# Shaping a nanobody against cysteine hydrolase

The starting design is a 123-residue nanobody that sits on a patch of helices and loops on its target, a cysteine hydrolase. Every structure and binding outcome here is computed, and nothing has been measured.

Target: MTKILLLIDFINEIVHEDGKLAKRGYLEFIRKNNTFINLKKLIQKARDFKIMIINIKVGFSEDYKEAPLNSPLFGLVKKFNALKLDTWATDFHSELEIMEGDKIIIKHRVSAVYGTQLLPTLRALSVDHVYIAGVATDLAVQTTARELHDMDFRITIVEDCCAAANYEDHKATLFTINKIAEIVKVNDLVFN

Starting nanobody: QVQLQESGGGLVQPGGSLRLSCAASGDISNINFVGWYRQAPGHQRELVAVKANGGLAMYTESVKGRFTISRDNARKMVYLQMNSLKPEDTAVYYCNAERVLTRGGEETRIEYWGQGTQVTVSS

The two are predicted to dock like this:
Amino acid sequence: MTKILLLIDFINEIVHEDGKLAKRGYLEFIRKNNTFINLKKLIQKARDFKIMIINIKVGFSEDYKEAPLNSPLFGLVKKFNALKLDTWATDFHSELEIMEGDKIIIKHRVSAVYGTQLLPTLRALSVDHVYIAGVATDLAVQTTARELHDMDFRITIVEDCCAAANYEDHKATLFTINKIAEIVKVNDLVFN
Amino acid sequence: QVQLQESGGGLVQPGGSLRLSCAASGDISNINFVGWYRQAPGHQRELVAVKANGGLAMYTESVKGRFTISRDNARKMVYLQMNSLKPEDTAVYYCNAERVLTRGGEETRIEYWGQGTQVTVSS
């Protein structure tokens, strides 16, 4: 039984104080709920149990050819030079302490599954249990969890290592997703 | 075909407020993005604010927290509320609408522009 930890979109543009998207509520949420303190505990637990960590980043090439022009969420990234790959904006936040054995997957949409190497990677590693943390709870985290559930993966969301633009959306998402995923706090998490 | 006409510009003192209006000649419910741009003498036209239909609004850094873009599809209007105005906000302000058409996986962008309205912030 192989387990993996998926960390979604902990990149500077979204979670760093100088990031173009961080002040949409993510920065305040993260500070108020100690998200990075909890995330460091989660990463350490994963290291201690030798759980592989996959870091997911959303971003677009320099010419934004992957950006969907008619998306209410992504249609403006080119106009604001947001989420540009190979720049500080899409570098992982320093608190993640990326290590050599960690895998990095790039996505161009909300889902970490759609259009990425994530599913082939999980299958090649014979993974059957995916632990998820990330930003945003009600967007990338939720979409990825629901897709992977429909692909017959067991899903655990580490709730206090997720962030959203506001706490009400975070709570509502966790309430509904608990129908298809286990919800835990990092202090109660035990990798078996 | 959509024609855009701006109004509400004028002379205002620093710290003052103005509300720009942009009237559309046709239905804007299928317009993907509405926006405001500005051009000061000797400068290139720059994006000020843009809003998706049913989505987010984004602002250039120098106006964030002071300006608010909104749209009213039923009234065929786009607005820019400008508060705490500074002399640096002096420019001609242009209304913009962008429609994105997708057919067979290909996207085409159609833009509509107003003629502009002058905003002058001066004591």

Numbering runs sequentially along each chain, without an antibody scheme. The binder's Phe33 (CDR1), Leu47 (framework), Val50 and Met58 (both CDR2) cover a hydrophobic patch around target Leu76 and Phe80. Binder Ala52 and Leu56 meet target Pro72 and Leu73, while binder Val100 (CDR3) rests on target Leu69 and Asn70. Target Lys79 forms a salt bridge with binder Glu98 and a hydrogen bond with binder Tyr37, with binder Arg109 nearby.

## 1. N32D and A52P

Problem: Is N32D with A52P harmful or helpful to the complex?

Solution: Neither; the prediction is roughly neutral. Binder position 32 only grazes target Asn70 either way. Proline keeps alanine's contact with target Pro72 and also reaches Leu76, without evident benefit. The starting design remains the running best.

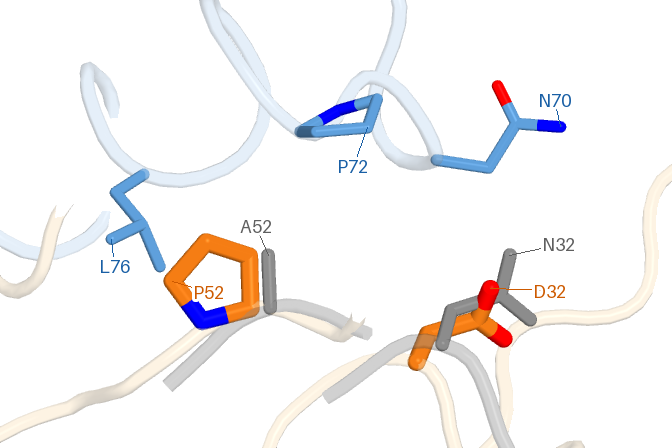
N32D and A52P with target Asn70, Pro72 and Leu76, showing old side chains in gray, new ones in orange and target residues in blue. Dashes in these pictures mark polar contacts in a single prediction; only those that persist from model to model count as bonds in the text.

## 2. N53Q

Problem: Is N53Q deleterious to binding?

Solution: No, it is predicted to be advantageous, and this candidate becomes the running best. In CDR2, asparagine brushes target Pro72, whereas glutamine makes no lasting contact. Elsewhere, binder Phe33 and Val50 now meet target Lys79, binder Met58 reaches target Leu21, and binder Tyr37 loses its hydrogen bond. The benefit may therefore be indirect.

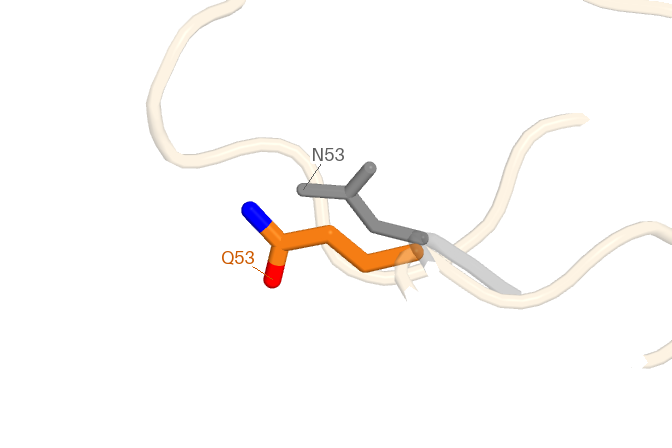
N53Q, with no target residue close enough to draw.

## 3. A57G

Problem: Does the A57G candidate outperform the running best?

Solution: No, it is predicted to underperform badly and is dropped. This CDR2 alanine hardly touches target Leu76, yet with glycine the binder cannot be placed reliably. Added backbone flexibility may unsettle the neighboring contact residues.

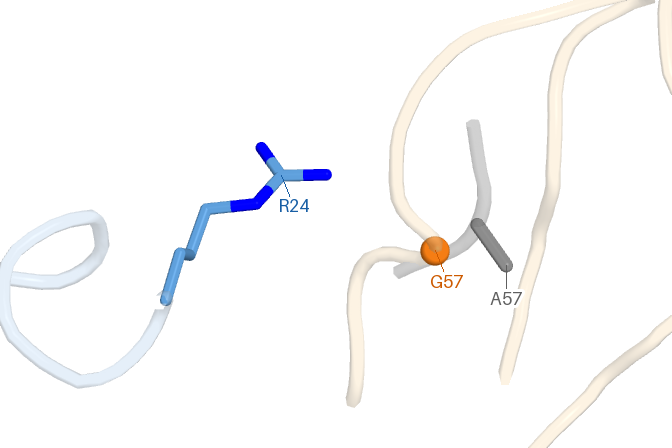
A57G with target Arg24.

## 4. E107Q

Problem: Would E107Q disrupt binding?

Solution: No, modelled binding looks undisturbed, and the running best stands. This CDR3 glutamate lies against target Pro68 and Leu69 and hydrogen-bonds to the backbone of Leu69 and Asn70. Glutamine still bonds to both, suggesting the charge is dispensable, though the Pro68 contact and some packing on target Lys79 disappear.

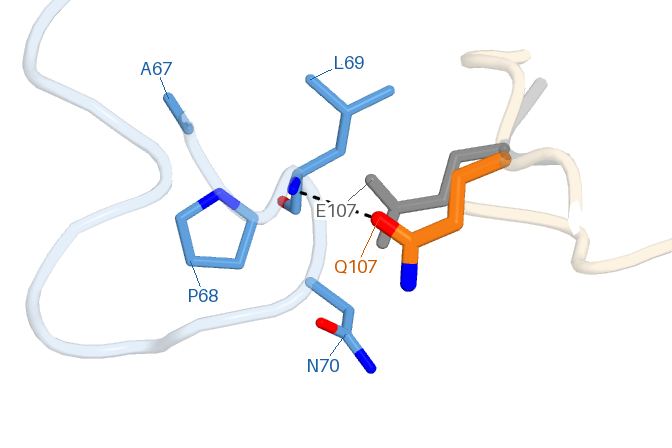
E107Q with target Ala67, Pro68, Leu69 and Asn70.

## 5. N32G

Problem: What happens to binding with N32G?

Solution: It is predicted to go down, so asparagine stays. A faint contact with target Asn70 vanishes, and the binder loses some packing on target Lys79 and Pro68. Since aspartate is tolerated in candidate 1, glycine may be loosening CDR1.

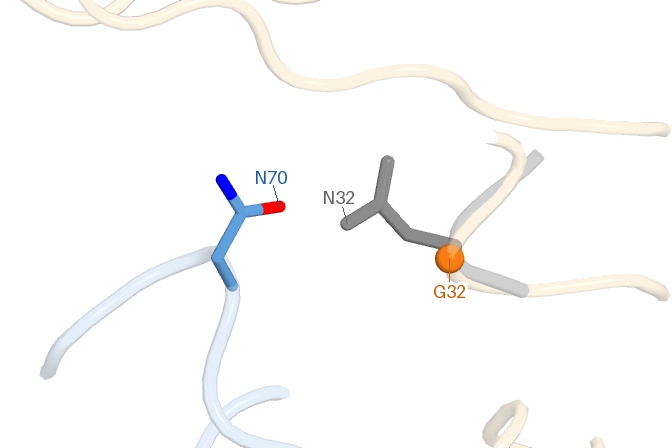
N32G with target Asn70.

## 6. V50I

Problem: If V50I were the only difference from the running best, would binding remain the same?

Solution: No, it is expected to decrease, and valine stays. Both side chains touch target Leu76, Lys79 and Phe80, but with isoleucine, other binder residues lose contacts with target Lys79, Leu21 and Pro68. Extra bulk on a stiff, branched side chain may nudge the surfaces apart.

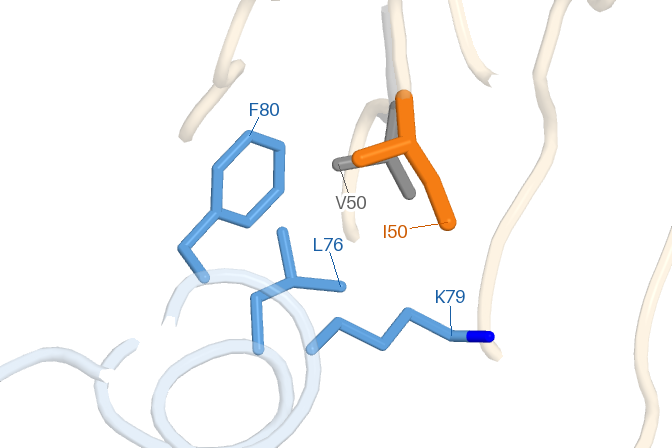
V50I with target Leu76, Lys79 and Phe80.

## 7. R109P

Problem: Does R109P harm or help the complex?

Solution: It helps greatly in the prediction, giving a new running best. This CDR3 arginine leans on target Leu69 but holds a positive charge near target Lys79. Proline keeps the Leu69 contact without the charge, probably relieving repulsion and perhaps stiffening the loop.

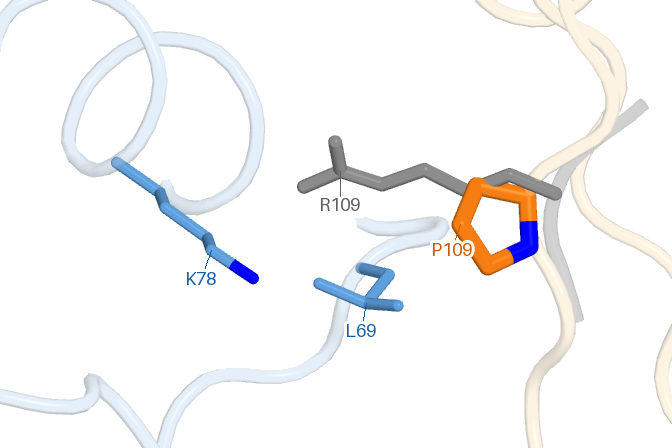
R109P with target Leu69 and Lys78.

## 8. G54L and L56Y

Problem: Is G54L with L56Y deleterious to binding?

Solution: Yes, the pair is predicted to be deleterious and is set aside. In CDR2, Leu54 presses on target Pro72, which glycine only skims. Binder Tyr56 keeps the contact with target Leu73 and adds Arg24. However, binder Glu61 loses a salt bridge to target Lys23. The bulkier loop may shift the fit, though neither change can be singled out.

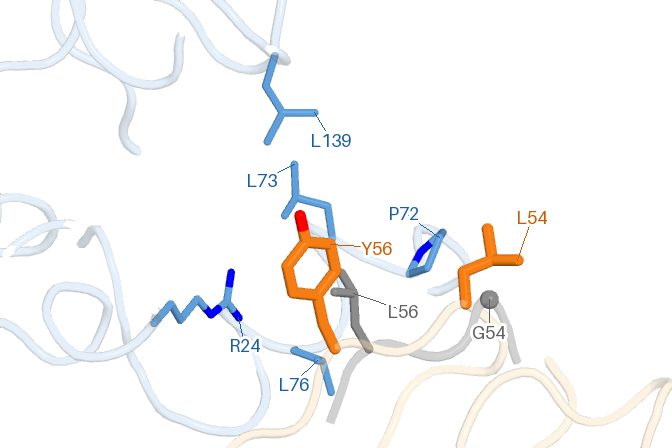
G54L and L56Y with target Arg24, Pro72, Leu73, Leu76 and Leu139.

## 9. V50M and E98D

Problem: Does V50M with E98D outperform the running best?

Solution: No, they are predicted to perform alike, so neither change is kept. Methionine covers the same target residues as valine, perhaps flexing where isoleucine cannot, and aspartate preserves the salt bridge to target Lys79. Binder Tyr37 regains its hydrogen bond, while binder Phe33, Ala52 and Met58 lose some packing.

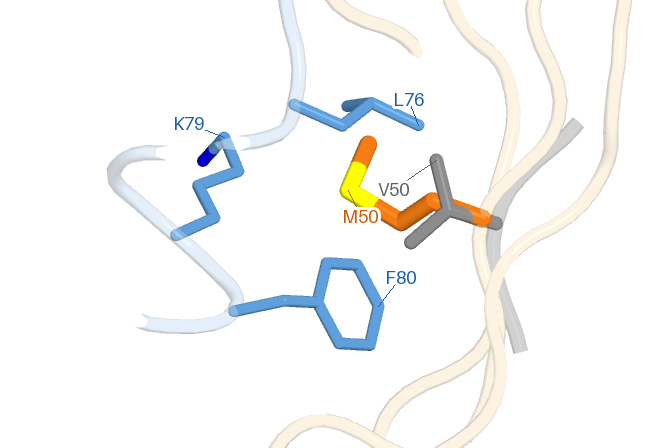
V50M with target Leu76, Lys79 and Phe80.

## 10. E107D

Problem: Would E107D disrupt binding?

Solution: No, computed binding looks undisturbed, and the running best holds. The shorter aspartate gives up target Pro68 and Asn70 but still lies against Leu69 and bonds to its backbone, which may be enough.

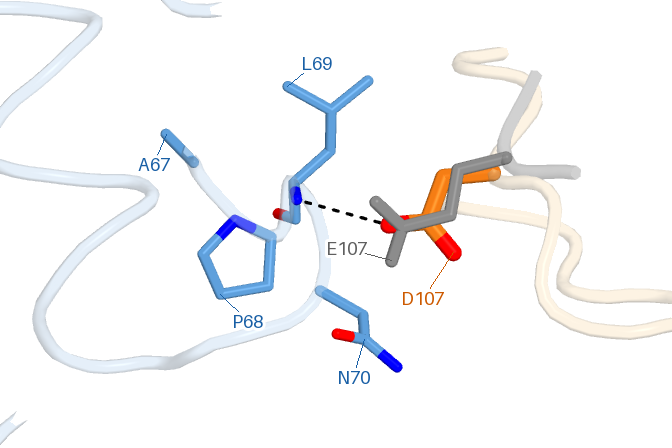
E107D with target Ala67, Pro68, Leu69 and Asn70.

## 11. I31F and E107Q

Problem: What happens to binding with I31F and E107Q?

Solution: It is predicted to go up, and both changes enter the running best. Neither residue at CDR1 position 31 touches the target consistently. Binder Gln107 bonds to target Leu69 and Asn70 but loses Pro68, and binder Glu61 loses its salt bridge. These contacts don't explain the gain. E107Q alone is neutral in an earlier background, which hints at Phe31 or the combination.

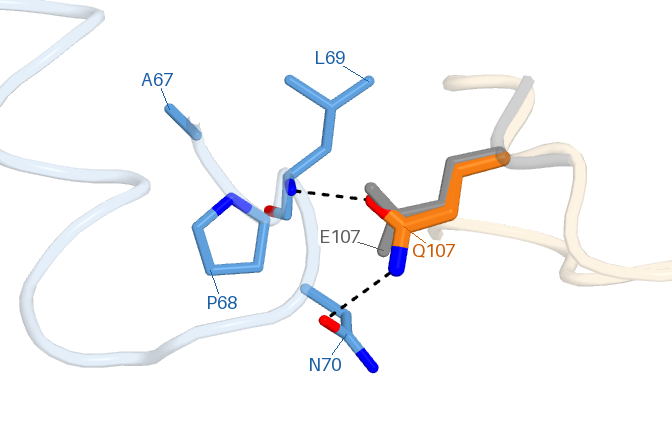
E107Q with target Ala67, Pro68, Leu69 and Asn70.

## 12. F33N and E98W

Problem: If F33N and E98W were the only differences, would binding remain the same?

Solution: No, it is expected to fall sharply, and both are discarded. In the running best, Phe33 covers target Gly75, Leu76 and Lys79, while binder Glu98 pairs with that lysine. This candidate yields no dependable placement, plausibly because it removes aromatic packing and a complementary charge together.

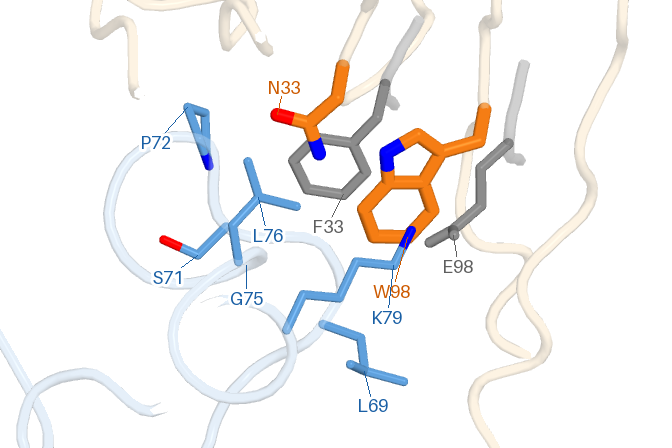
F33N and E98W with target Leu69, Ser71, Pro72, Gly75, Leu76 and Lys79.

## 13. A57S and R99Q

Problem: Is A57S with R99Q harmful or helpful?

Solution: Neither, by prediction, so the running best stays. Serine keeps the backbone hydrogen bond that alanine now makes to target Arg24, and CDR3 position 99 has no stable contact either way. Binder Glu61 regains its bridge to target Lys23 without apparent benefit.

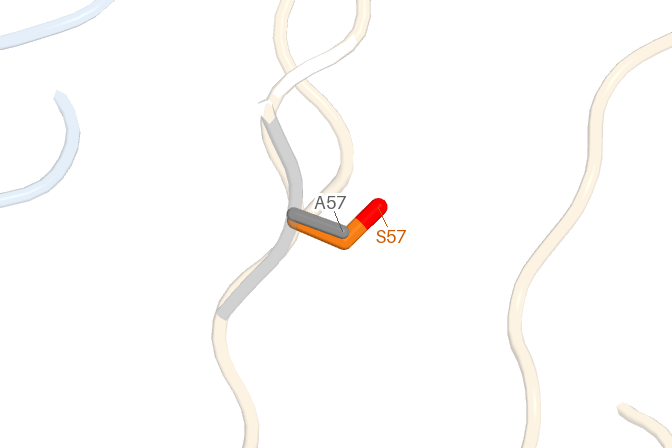
A57S, with no target residue near enough to show.

## 14. R99Q

Problem: Is R99Q alone deleterious to binding?

Solution: No, it is predicted to be neutral and is not kept. Neither side chain engages the target steadily, so removing this positive charge probably relieves no repulsion.

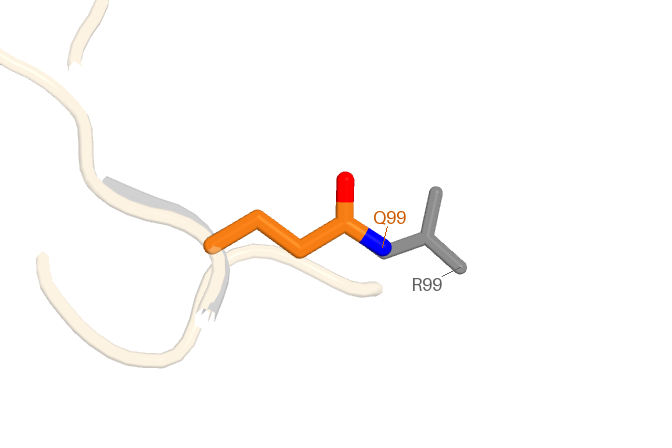
R99Q, with no target residue within drawing range.

## 15. A57S

Problem: Does A57S alone outperform the running best?

Solution: No, the two are modelled to bind alike, and alanine stays. The bond to target Arg24 persists, and binder Glu61 again pairs with target Lys23. Unlike glycine, both residues have a side chain, which may steady the backbone.

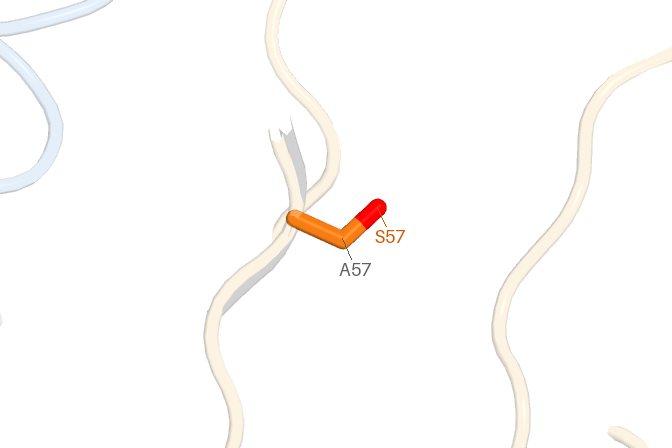
A57S, with no target residue close enough to draw.

## 16. F33T and L56G

Problem: Would F33T with L56G disrupt binding?

Solution: Yes, predicted binding is severely disrupted, and the pair is dropped. Threonine keeps target Lys79 but loses Gly75 and Leu76, while glycine abandons target Leu73 and scarcely reaches Leu76. Binder Gln107 also loses its bond to target Asn70. New contacts from binder Asn32 to target Asn70 and binder Glu111 to target Lys79 apparently cannot replace the hydrophobic cover.

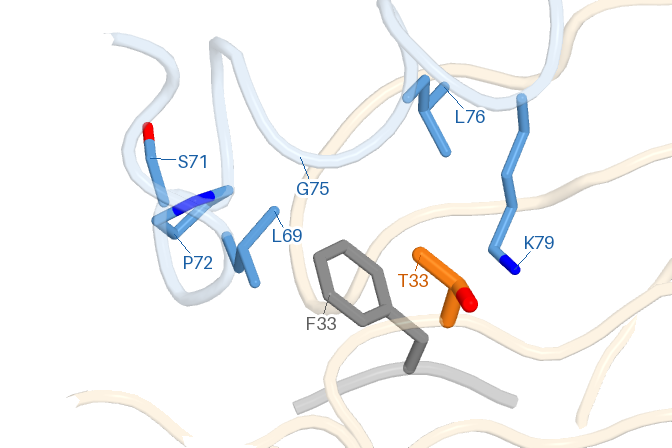
F33T with target Leu69, Ser71, Pro72, Gly75, Leu76 and Lys79.

## What this target wants

The overall best is candidate 11, carrying I31F, N53Q, E107Q and R109P. Its interface is confidently modelled, and it is predicted to bind far better than the start.

Final nanobody: QVQLQESGGGLVQPGGSLRLSCAASGDISNFNFVGWYRQAPGHQRELVAVKAQGGLAMYTESVKGRFTISRDNARKMVYLQMNSLKPEDTAVYYCNAERVLTRGGEQTPIEYWGQGTQVTVSS

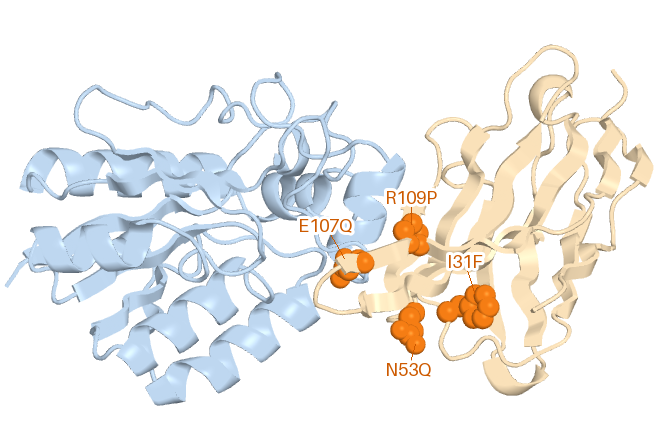
The final complex, with the target pale blue, the binder pale orange and side chains that differ from the start as orange spheres.

The predictions favor hydrophobic cover over target Leu73, Leu76 and Phe80, supplied by binder Phe33, Leu47, Val50, Ala52, Leu56 and Met58. Near target Lys79, they favor an acid at binder position 98 and uncharged proline over arginine at 109. Binder Val100 and Pro109 rest on target Leu69, whose backbone can hydrogen-bond with glutamate, aspartate or glutamine at binder position 107. Binder Gln53, and Phe31 together with Gln107, are favored for less obvious reasons.

On the binder, the predictions disfavor glycine at 32 or 57, isoleucine at 50, and enlarging 54 and 56 together. They also weigh heavily against giving up Phe33 along with either Leu56 or the acid at 98.